Q: The target is a DUF2019 domain-containing protein from Bacteroidota: MTDPIQEYIRLACEHGECILNGDSKKGNKIHKALMKSINQIRKGTSETREAFYQLLNHNNDSVKIWTSTALLATLEREAVLALETIAQNNKDIFSLTASGTLDCWNKGILTHILDWRQSETAD

The starting nanobody, numbered sequentially along its chain, is: EVQLLESGGGLVQPGGSLRLSCAASGRPISDQTMAWFRQAPGKERELVSEISFSDDTKYADSVKGRFTISRDNSKNTLYLQMNSLKPEDTAVYYCNALGPGEFYLMDYWGQGTLVTVSS

In silico complex, binder last:
Amino acid sequence: MTDPIQEYIRLACEHGECILNGDSKKGNKIHKALMKSINQIRKGTSETREAFYQLLNHNNDSVKIWTSTALLATLEREAVLALETIAQNNKDIFSLTASGTLDCWNKGILTHILDWRQSETAD
Amino acid sequence: EVQLLESGGGLVQPGGSLRLSCAASGRPISDQTMAWFRQAPGKERELVSEISFSDDTKYADSVKGRFTISRDNSKNTLYLQMNSLKPEDTAVYYCNALGPGEFYLMDYWGQGTLVTVSS
């Protein structure tokens, strides 16, 4: 029934609002749902994965952070650029999230991020 | 699963000190960037201090020299030592964790602890 890309976008936007409003209980539940949603998209059709890749250019910062983080091993150059752009905005929570993500990636502690190109699934 | 619980807030006179704690459960804080934010009534939430997973620290200009962020990984707890408190420090203080959950960074927030600095 629900388009998995549209559901992912809704969840990521809602997570971003929870961050801005300090609603940690709701935000943490949505985080869990986002992890499941990303895994579902990764295991979907190539068309669904390509639609997900295009979200690196989405205009919502939360969507961009979630998408770029998921794609760090798959589309590293593009994901890093997206995170760097957000990190330039110093002083808001999204810029902190983006710079923290980059720091973790550069230091090798994001060990569970998959290269989607090596994980052939539905196609 | 990850929960953050702030404590140590209260009423204090100007010039006083408080130590805030943020007890984390569900995941270790050792691989996370941790931060304190605050929100005064009618104001936007602002970053107070952060400590990276490699222990680099940063402070807002308004608190430099007065506040010290630290953590104890063995107790899975973040601290904010607040000295020389001023009325403008009155706010709800929030703990934030930013680090690799299962695969991805995620923001975890506590529910906040109120600090009131009143003469």

A: The structures and binding effects described here, however plausible, are predictions rather than measurements.

Q: Binder S54, in CDR2, hydrogen-bonds to target K107. Should I expect S54T to boost binding?

A: No, expect essentially no change. Threonine only grazes K107, while binder E102 gains a backbone hydrogen bond to target H112, perhaps compensating. The starting design remains the incumbent.

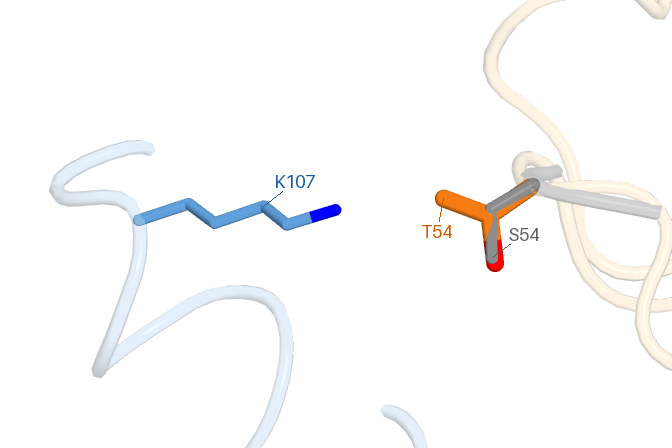
S54T beside target K107, with the old binder laid onto the new pose: old side chain gray, new one orange, target residues blue. The close-ups each come from a single predicted structure, whose polar contacts are dashed; a bond that most other predictions lack is treated as absent in the text.

Q: Binder F53 rests against target D103, C104, K107 and I109. Characterise the binding outcome of F53S.

A: Impaired binding is predicted, so the incumbent stays. This candidate has no reliable pose, but serine is probably too small and polar to replace the ring's packing.

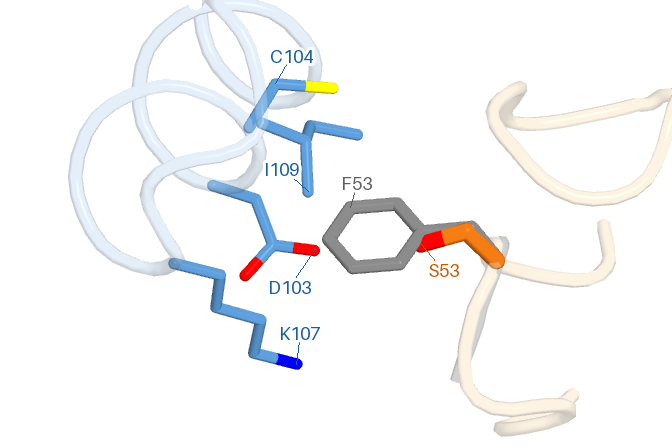
F53S laid onto the earlier pose, with target D103, C104, K107 and I109.

Q: In CDR3, binder D107 touches target I19 and hydrogen-bonds to T97. Is the D107H variant a weaker or stronger partner for the target?

A: Much stronger, the prediction suggests. Histidine keeps both contacts and adds target I93 and L96, while binder A35 also reaches L96. A largely neutral ring probably suits these greasy surroundings better than a carboxylate. This candidate becomes the incumbent.

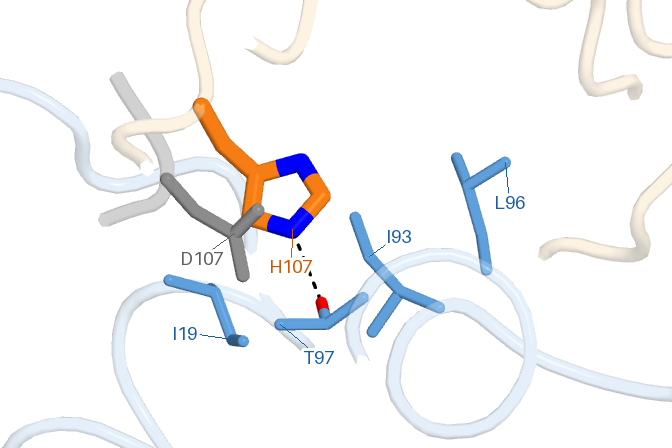
D107H among target I19, I93, L96 and T97.

Q: Binder F53 now contacts target C104, K107 and I109, binder S54 bonds to K107, and binder F103 in CDR3 meets target M35 and H112. Should I expect F53L/S54Y/F103W to boost binding?

A: Yes, a large boost is predicted. Leucine lies against target D103, C104 and K107, and tyrosine against D103 and K107. Tryptophan keeps the old ring's partners and adds a backbone hydrogen bond to target H31. The larger aromatics may cover more surface, though no single substitution can take the credit. All three carry forward.

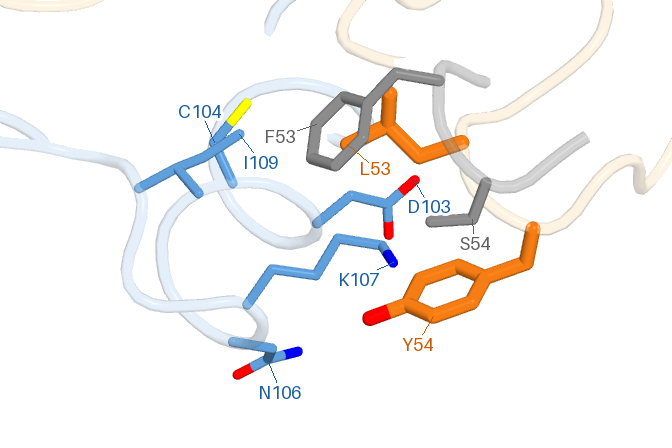
F53L and S54Y with target D103, C104, N106, K107 and I109.

Q: Binder Y104, in CDR3, contacts target M35, W66, T69, A70 and I113. Characterise the binding outcome of Y104A.

A: Roughly unchanged binding is predicted. Alanine retains only target W66, and the contacts do not explain why losing so much costs so little. A well-connected residue is evidently not always essential. The incumbent keeps its tyrosine.

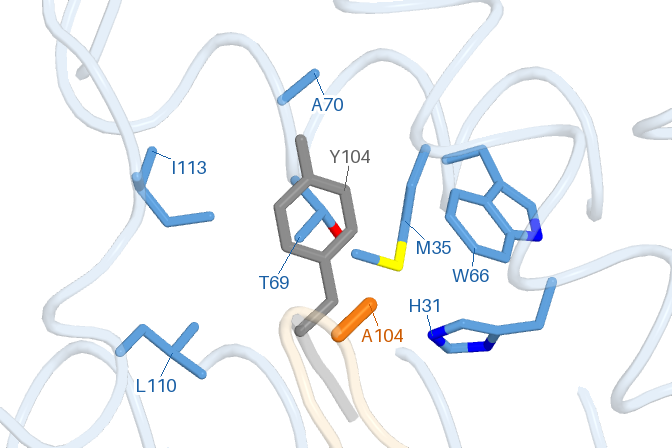
Y104A with target residues including M35, W66, T69, A70 and I113.

Q: Binder L98, in CDR3, leans on target L96 and T97. Is the L98T variant a weaker or stronger partner?

A: Weaker, by the prediction. Threonine reaches only L96, and binder A35 loses its contact there. The shorter, more polar side chain probably fills this patch less well, so leucine stays.

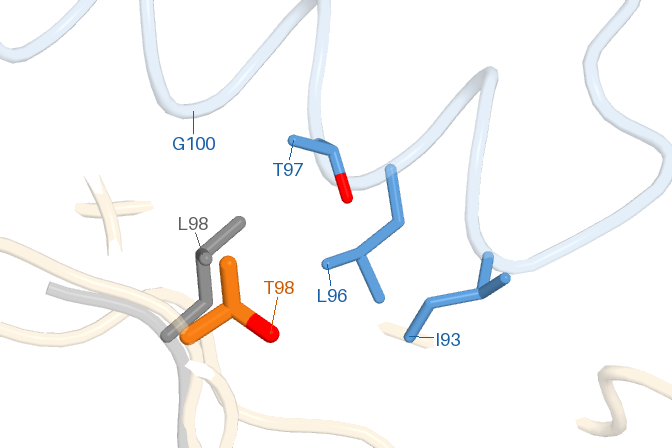
L98T with target I93, L96, T97 and G100.

Q: Binder T33 in CDR1 and E50 in CDR2 both touch target L96, while binder M106 in CDR3 brushes target N28 and H31. Should I expect T33I/E50L/M106A to boost binding?

A: No, expect a steep decline. Isoleucine meets target G100 instead, leucine hardly reaches L96, and alanine has no lasting contact. Binder L53 also loses target D103 and C104. Packing along this helix seems to loosen, though the blame cannot be apportioned. The incumbent stands.

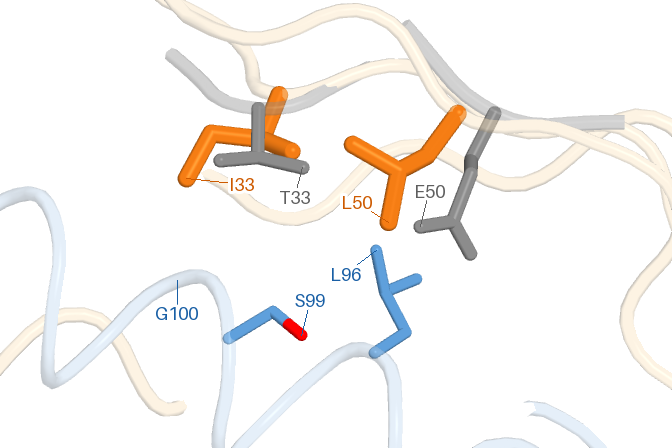
T33I and E50L with target L96, S99 and G100.

Q: Binder E50 touches target L96, and binder L53 touches target D103, C104 and K107. Binder H107 meets target I19 and I93 and bonds to T97. Characterise the binding outcome of E50L/L53Y/H107Q.

A: Severely impaired binding is predicted, and none of these is kept. Yet leucine and glutamine preserve their predecessors' contacts, and tyrosine loses only target C104. Elsewhere, binder A35 and L47 lose target L96 and D92, respectively. The contacts do not clearly explain so large a drop.

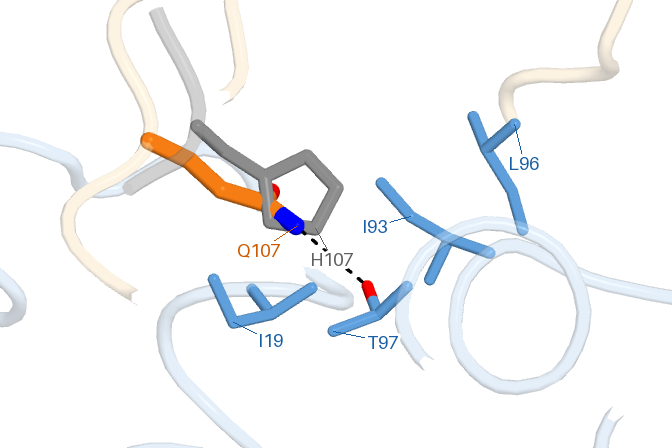
H107Q with target I19, I93, L96 and T97.

Q: In CDR2, binder E50 meets target L96, binder S52 grazes target D103, and binder Y54 covers target D103 and K107. Is E50A/S52M/Y54F a weaker or stronger partner?

A: Weaker, as modelled. The pose shifts: methionine reaches target S99, alanine scarcely meets L96, and phenylalanine keeps only K107. Extra bulk at binder position 52 may displace the loop, although the other substitutions could contribute. The incumbent stays.

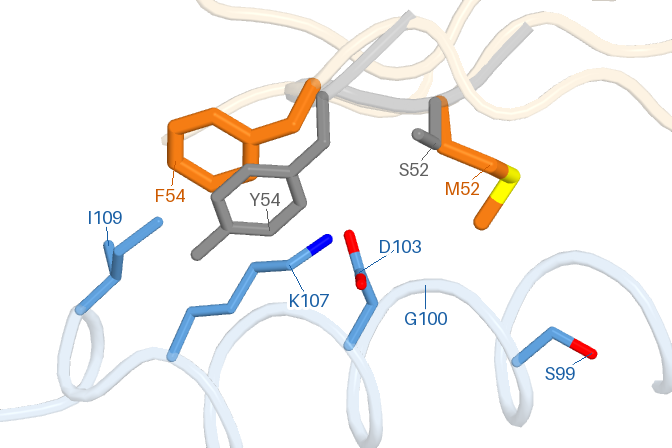
Y54F and S52M near target S99, D103 and K107, with the old binder laid onto the new pose.

Q: Binder G101, in CDR3, makes no stable contact with the target. Should I expect G101I to boost binding?

A: Yes, a boost is predicted. Isoleucine makes no stable contact either, but binder W103 gains target I38, W66 and T69, while losing its bond to H31. The effect is probably indirect: replacing flexible glycine may favor a loop shape that seats the tryptophan better. This is the new incumbent.

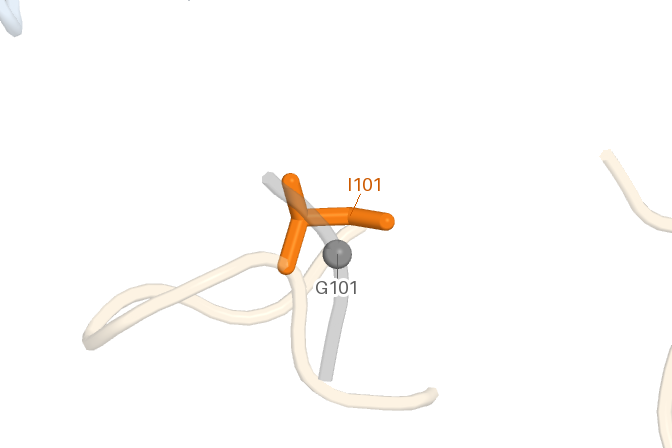
G101I, with no target residue close enough to be drawn.

Q: Binder L53 and Y54 cover the patch around target D103 and K107. Binder E102 touches target M35 and H112 and bonds backbone to backbone with T111. Characterise the binding outcome of L53K/Y54N/E102K.

A: Expect greatly impaired binding. Binder K53 and N54 merely skim the target, while binder K102 keeps T111 and H112 but loses M35. Lost CDR2 packing and a positive charge near target K107 are plausible causes, though neither is isolated. The incumbent holds.

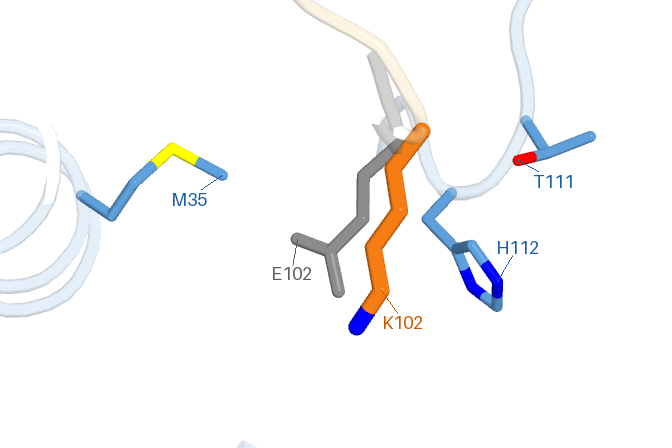
E102K with target M35, T111 and H112.

Q: Binder P100, in CDR3, sits against target C104. Is the P100L variant a weaker or stronger partner?

A: Apparently neither, in the prediction. Leucine meets target L110 instead, binder I101 gains target H31, and binder Y104 loses target T69. The loop seems to trade comparable contacts, and proline stays.

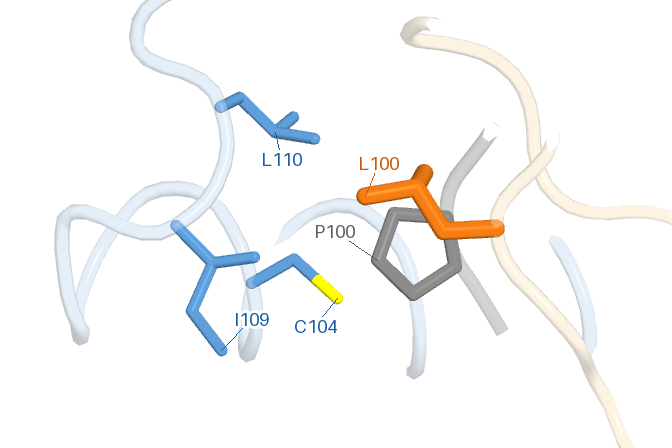
P100L with target C104, I109 and L110.

Q: Binder N96, at the base of CDR3, only brushes target L96. Should I expect N96W to boost binding?

A: No, expect a decline. Tryptophan presses against target I93 and L96, but binder A35 and L98 both lose their hold on L96. The bulky ring may crowd out packing that was already useful, so it is not kept.

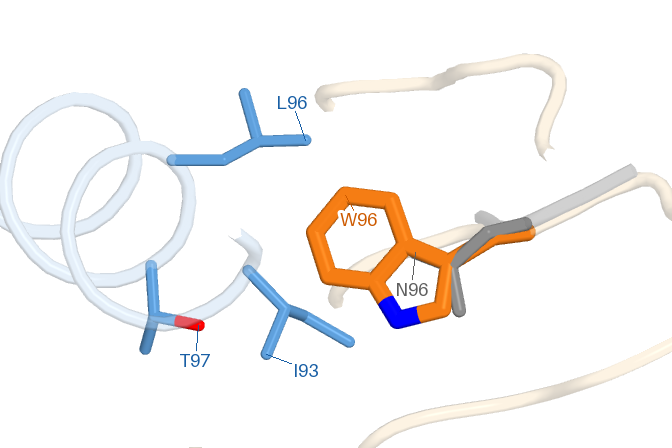
N96W with target I93, L96 and T97.

Q: Binder S52 makes glancing contact with target D103. Characterise the binding outcome of S52I.

A: Sharply impaired binding is predicted. Isoleucine settles against D103, but the pose shifts, binder L53 and Y54 both lose that residue, and L53 also loses target C104. As with the methionine candidate, this suggests there is little room here. Serine stays.

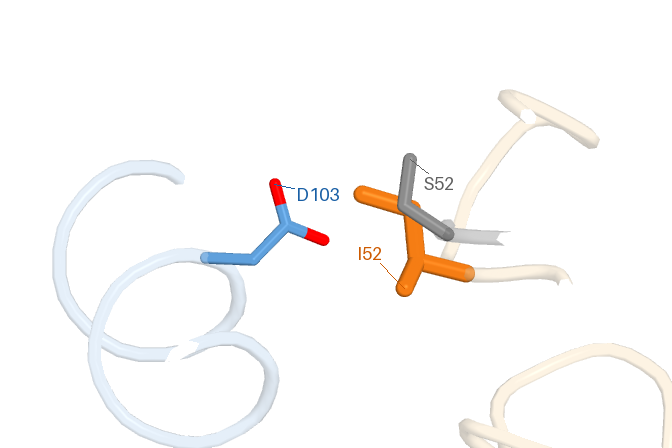
S52I beside target D103, with the old binder laid onto the new pose.

Q: Binder L105, in CDR3, nestles against target G100, T101 and C104. Is the L105E variant a weaker or stronger partner?

A: Far weaker, the prediction suggests. Glutamate finds no lasting contact, and binder Y104 loses target I65 and a hydrogen bond to W66. Burying a charge against this uncharged stretch of helix is probably costly. Leucine remains.

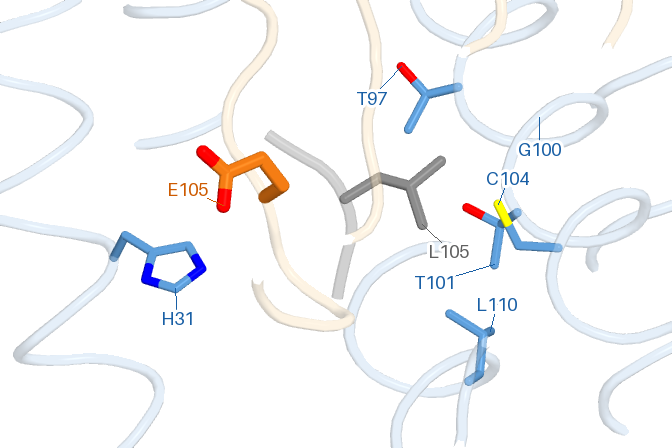
L105E with target residues including G100, T101 and C104.

Q: Binder L53 and Y54 together cover target D103, C104 and K107, while binder Y59, also in CDR2, grazes target K91. Should I expect L53R/Y54L/Y59I to boost binding?

A: No, expect a large decline. Arginine meets target I109 instead, leucine keeps only K107, and isoleucine has no steady partner. Poorer packing and a positive charge near K107 may again be responsible, but the effects cannot be separated. The incumbent stands.

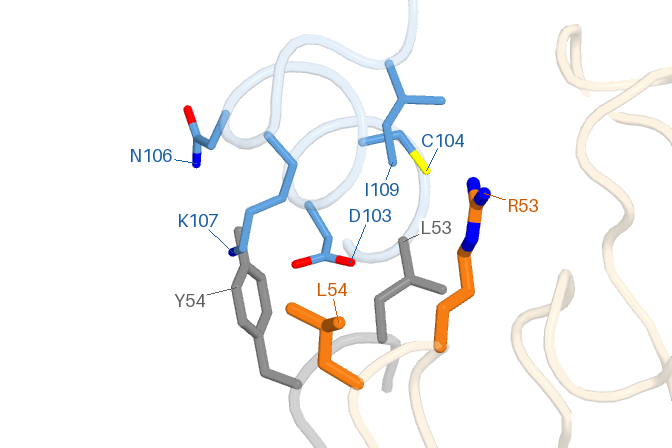
L53R and Y54L with target D103, C104, N106, K107 and I109.

Q: Binder L53 itself contacts target D103, C104 and K107. Characterise the binding outcome of L53I.

A: Impaired binding is expected. Isoleucine touches the same residues, so the contacts do not explain it. Branching nearer the backbone may make for a poorer fit. Leucine is retained.

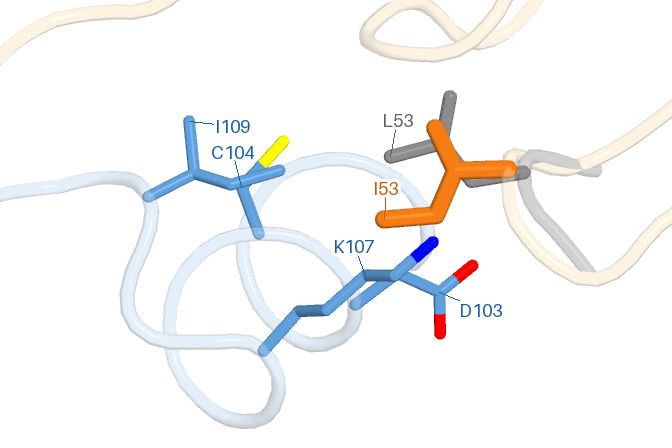
L53I with target D103, C104, K107 and I109.

Q: Binder N96 lightly touches target L96. Is the N96R variant a weaker or stronger partner?

A: Neither, as modelled. Arginine hydrogen-bonds to the backbone of target I19 and lies along I93, while binder W103 and L105 lose target I113 and C104, respectively. Its flexible chain may fit more easily than tryptophan, with gains and losses cancelling. The incumbent stays.

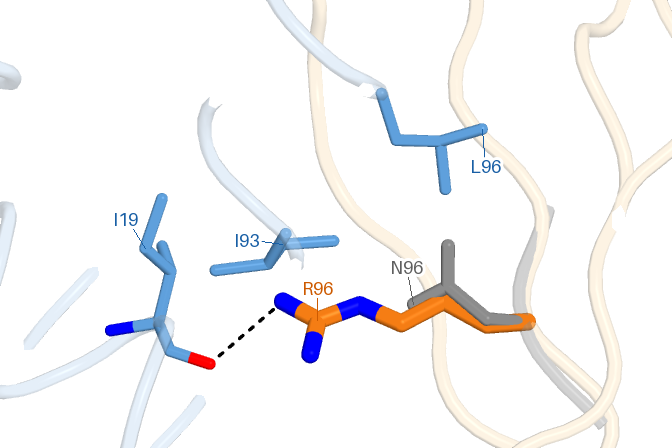
N96R with target I19, I93 and L96.

Q: Which design comes out best overall?

A: The one carrying F53L/S54Y/G101I/F103W/D107H, which is predicted to bind far better than the start and has a confidently modelled interface. Its sequence is: EVQLLESGGGLVQPGGSLRLSCAASGRPISDQTMAWFRQAPGKERELVSEISLYDDTKYADSVKGRFTISRDNSKNTLYLQMNSLKPEDTAVYYCNALGPIEWYLMHYWGQGTLVTVSS

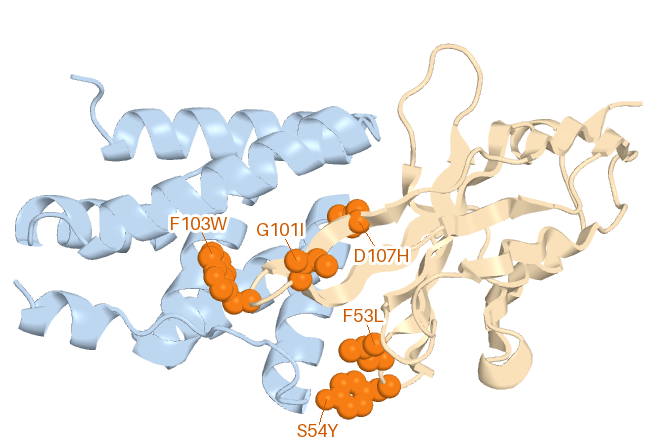
The whole final complex, with the target pale blue, the binder pale orange and side chains that differ from the start as orange spheres.

Q: What does this target want from a binder?

A: The predictions favor mostly nonpolar packing on three patches. Around target I19, I93, L96 and T97, they favor histidine over aspartate at binder position 107 and leucine over threonine at 98, with binder T33, A35, F37, E50 and W109 also making contact.

Along target G100 to K107, they favor leucine at binder positions 53 and 105 and a small serine at 52. Binder Y54 lies here too, while binder W103 covers the patch around target M35, W66 and H112. Both aromatics are favored as part of a combined change, and isoleucine at binder position 101 seems to help seat the tryptophan. Binder positions 100 and 104 look more tolerant, on one candidate each.

The predictions argue against bulk at binder position 52, tryptophan at 96, glutamate at 105, and serine, isoleucine or probably a positive charge at 53. They also disfavor new contacts that come at the expense of established packing on target L96 or D103.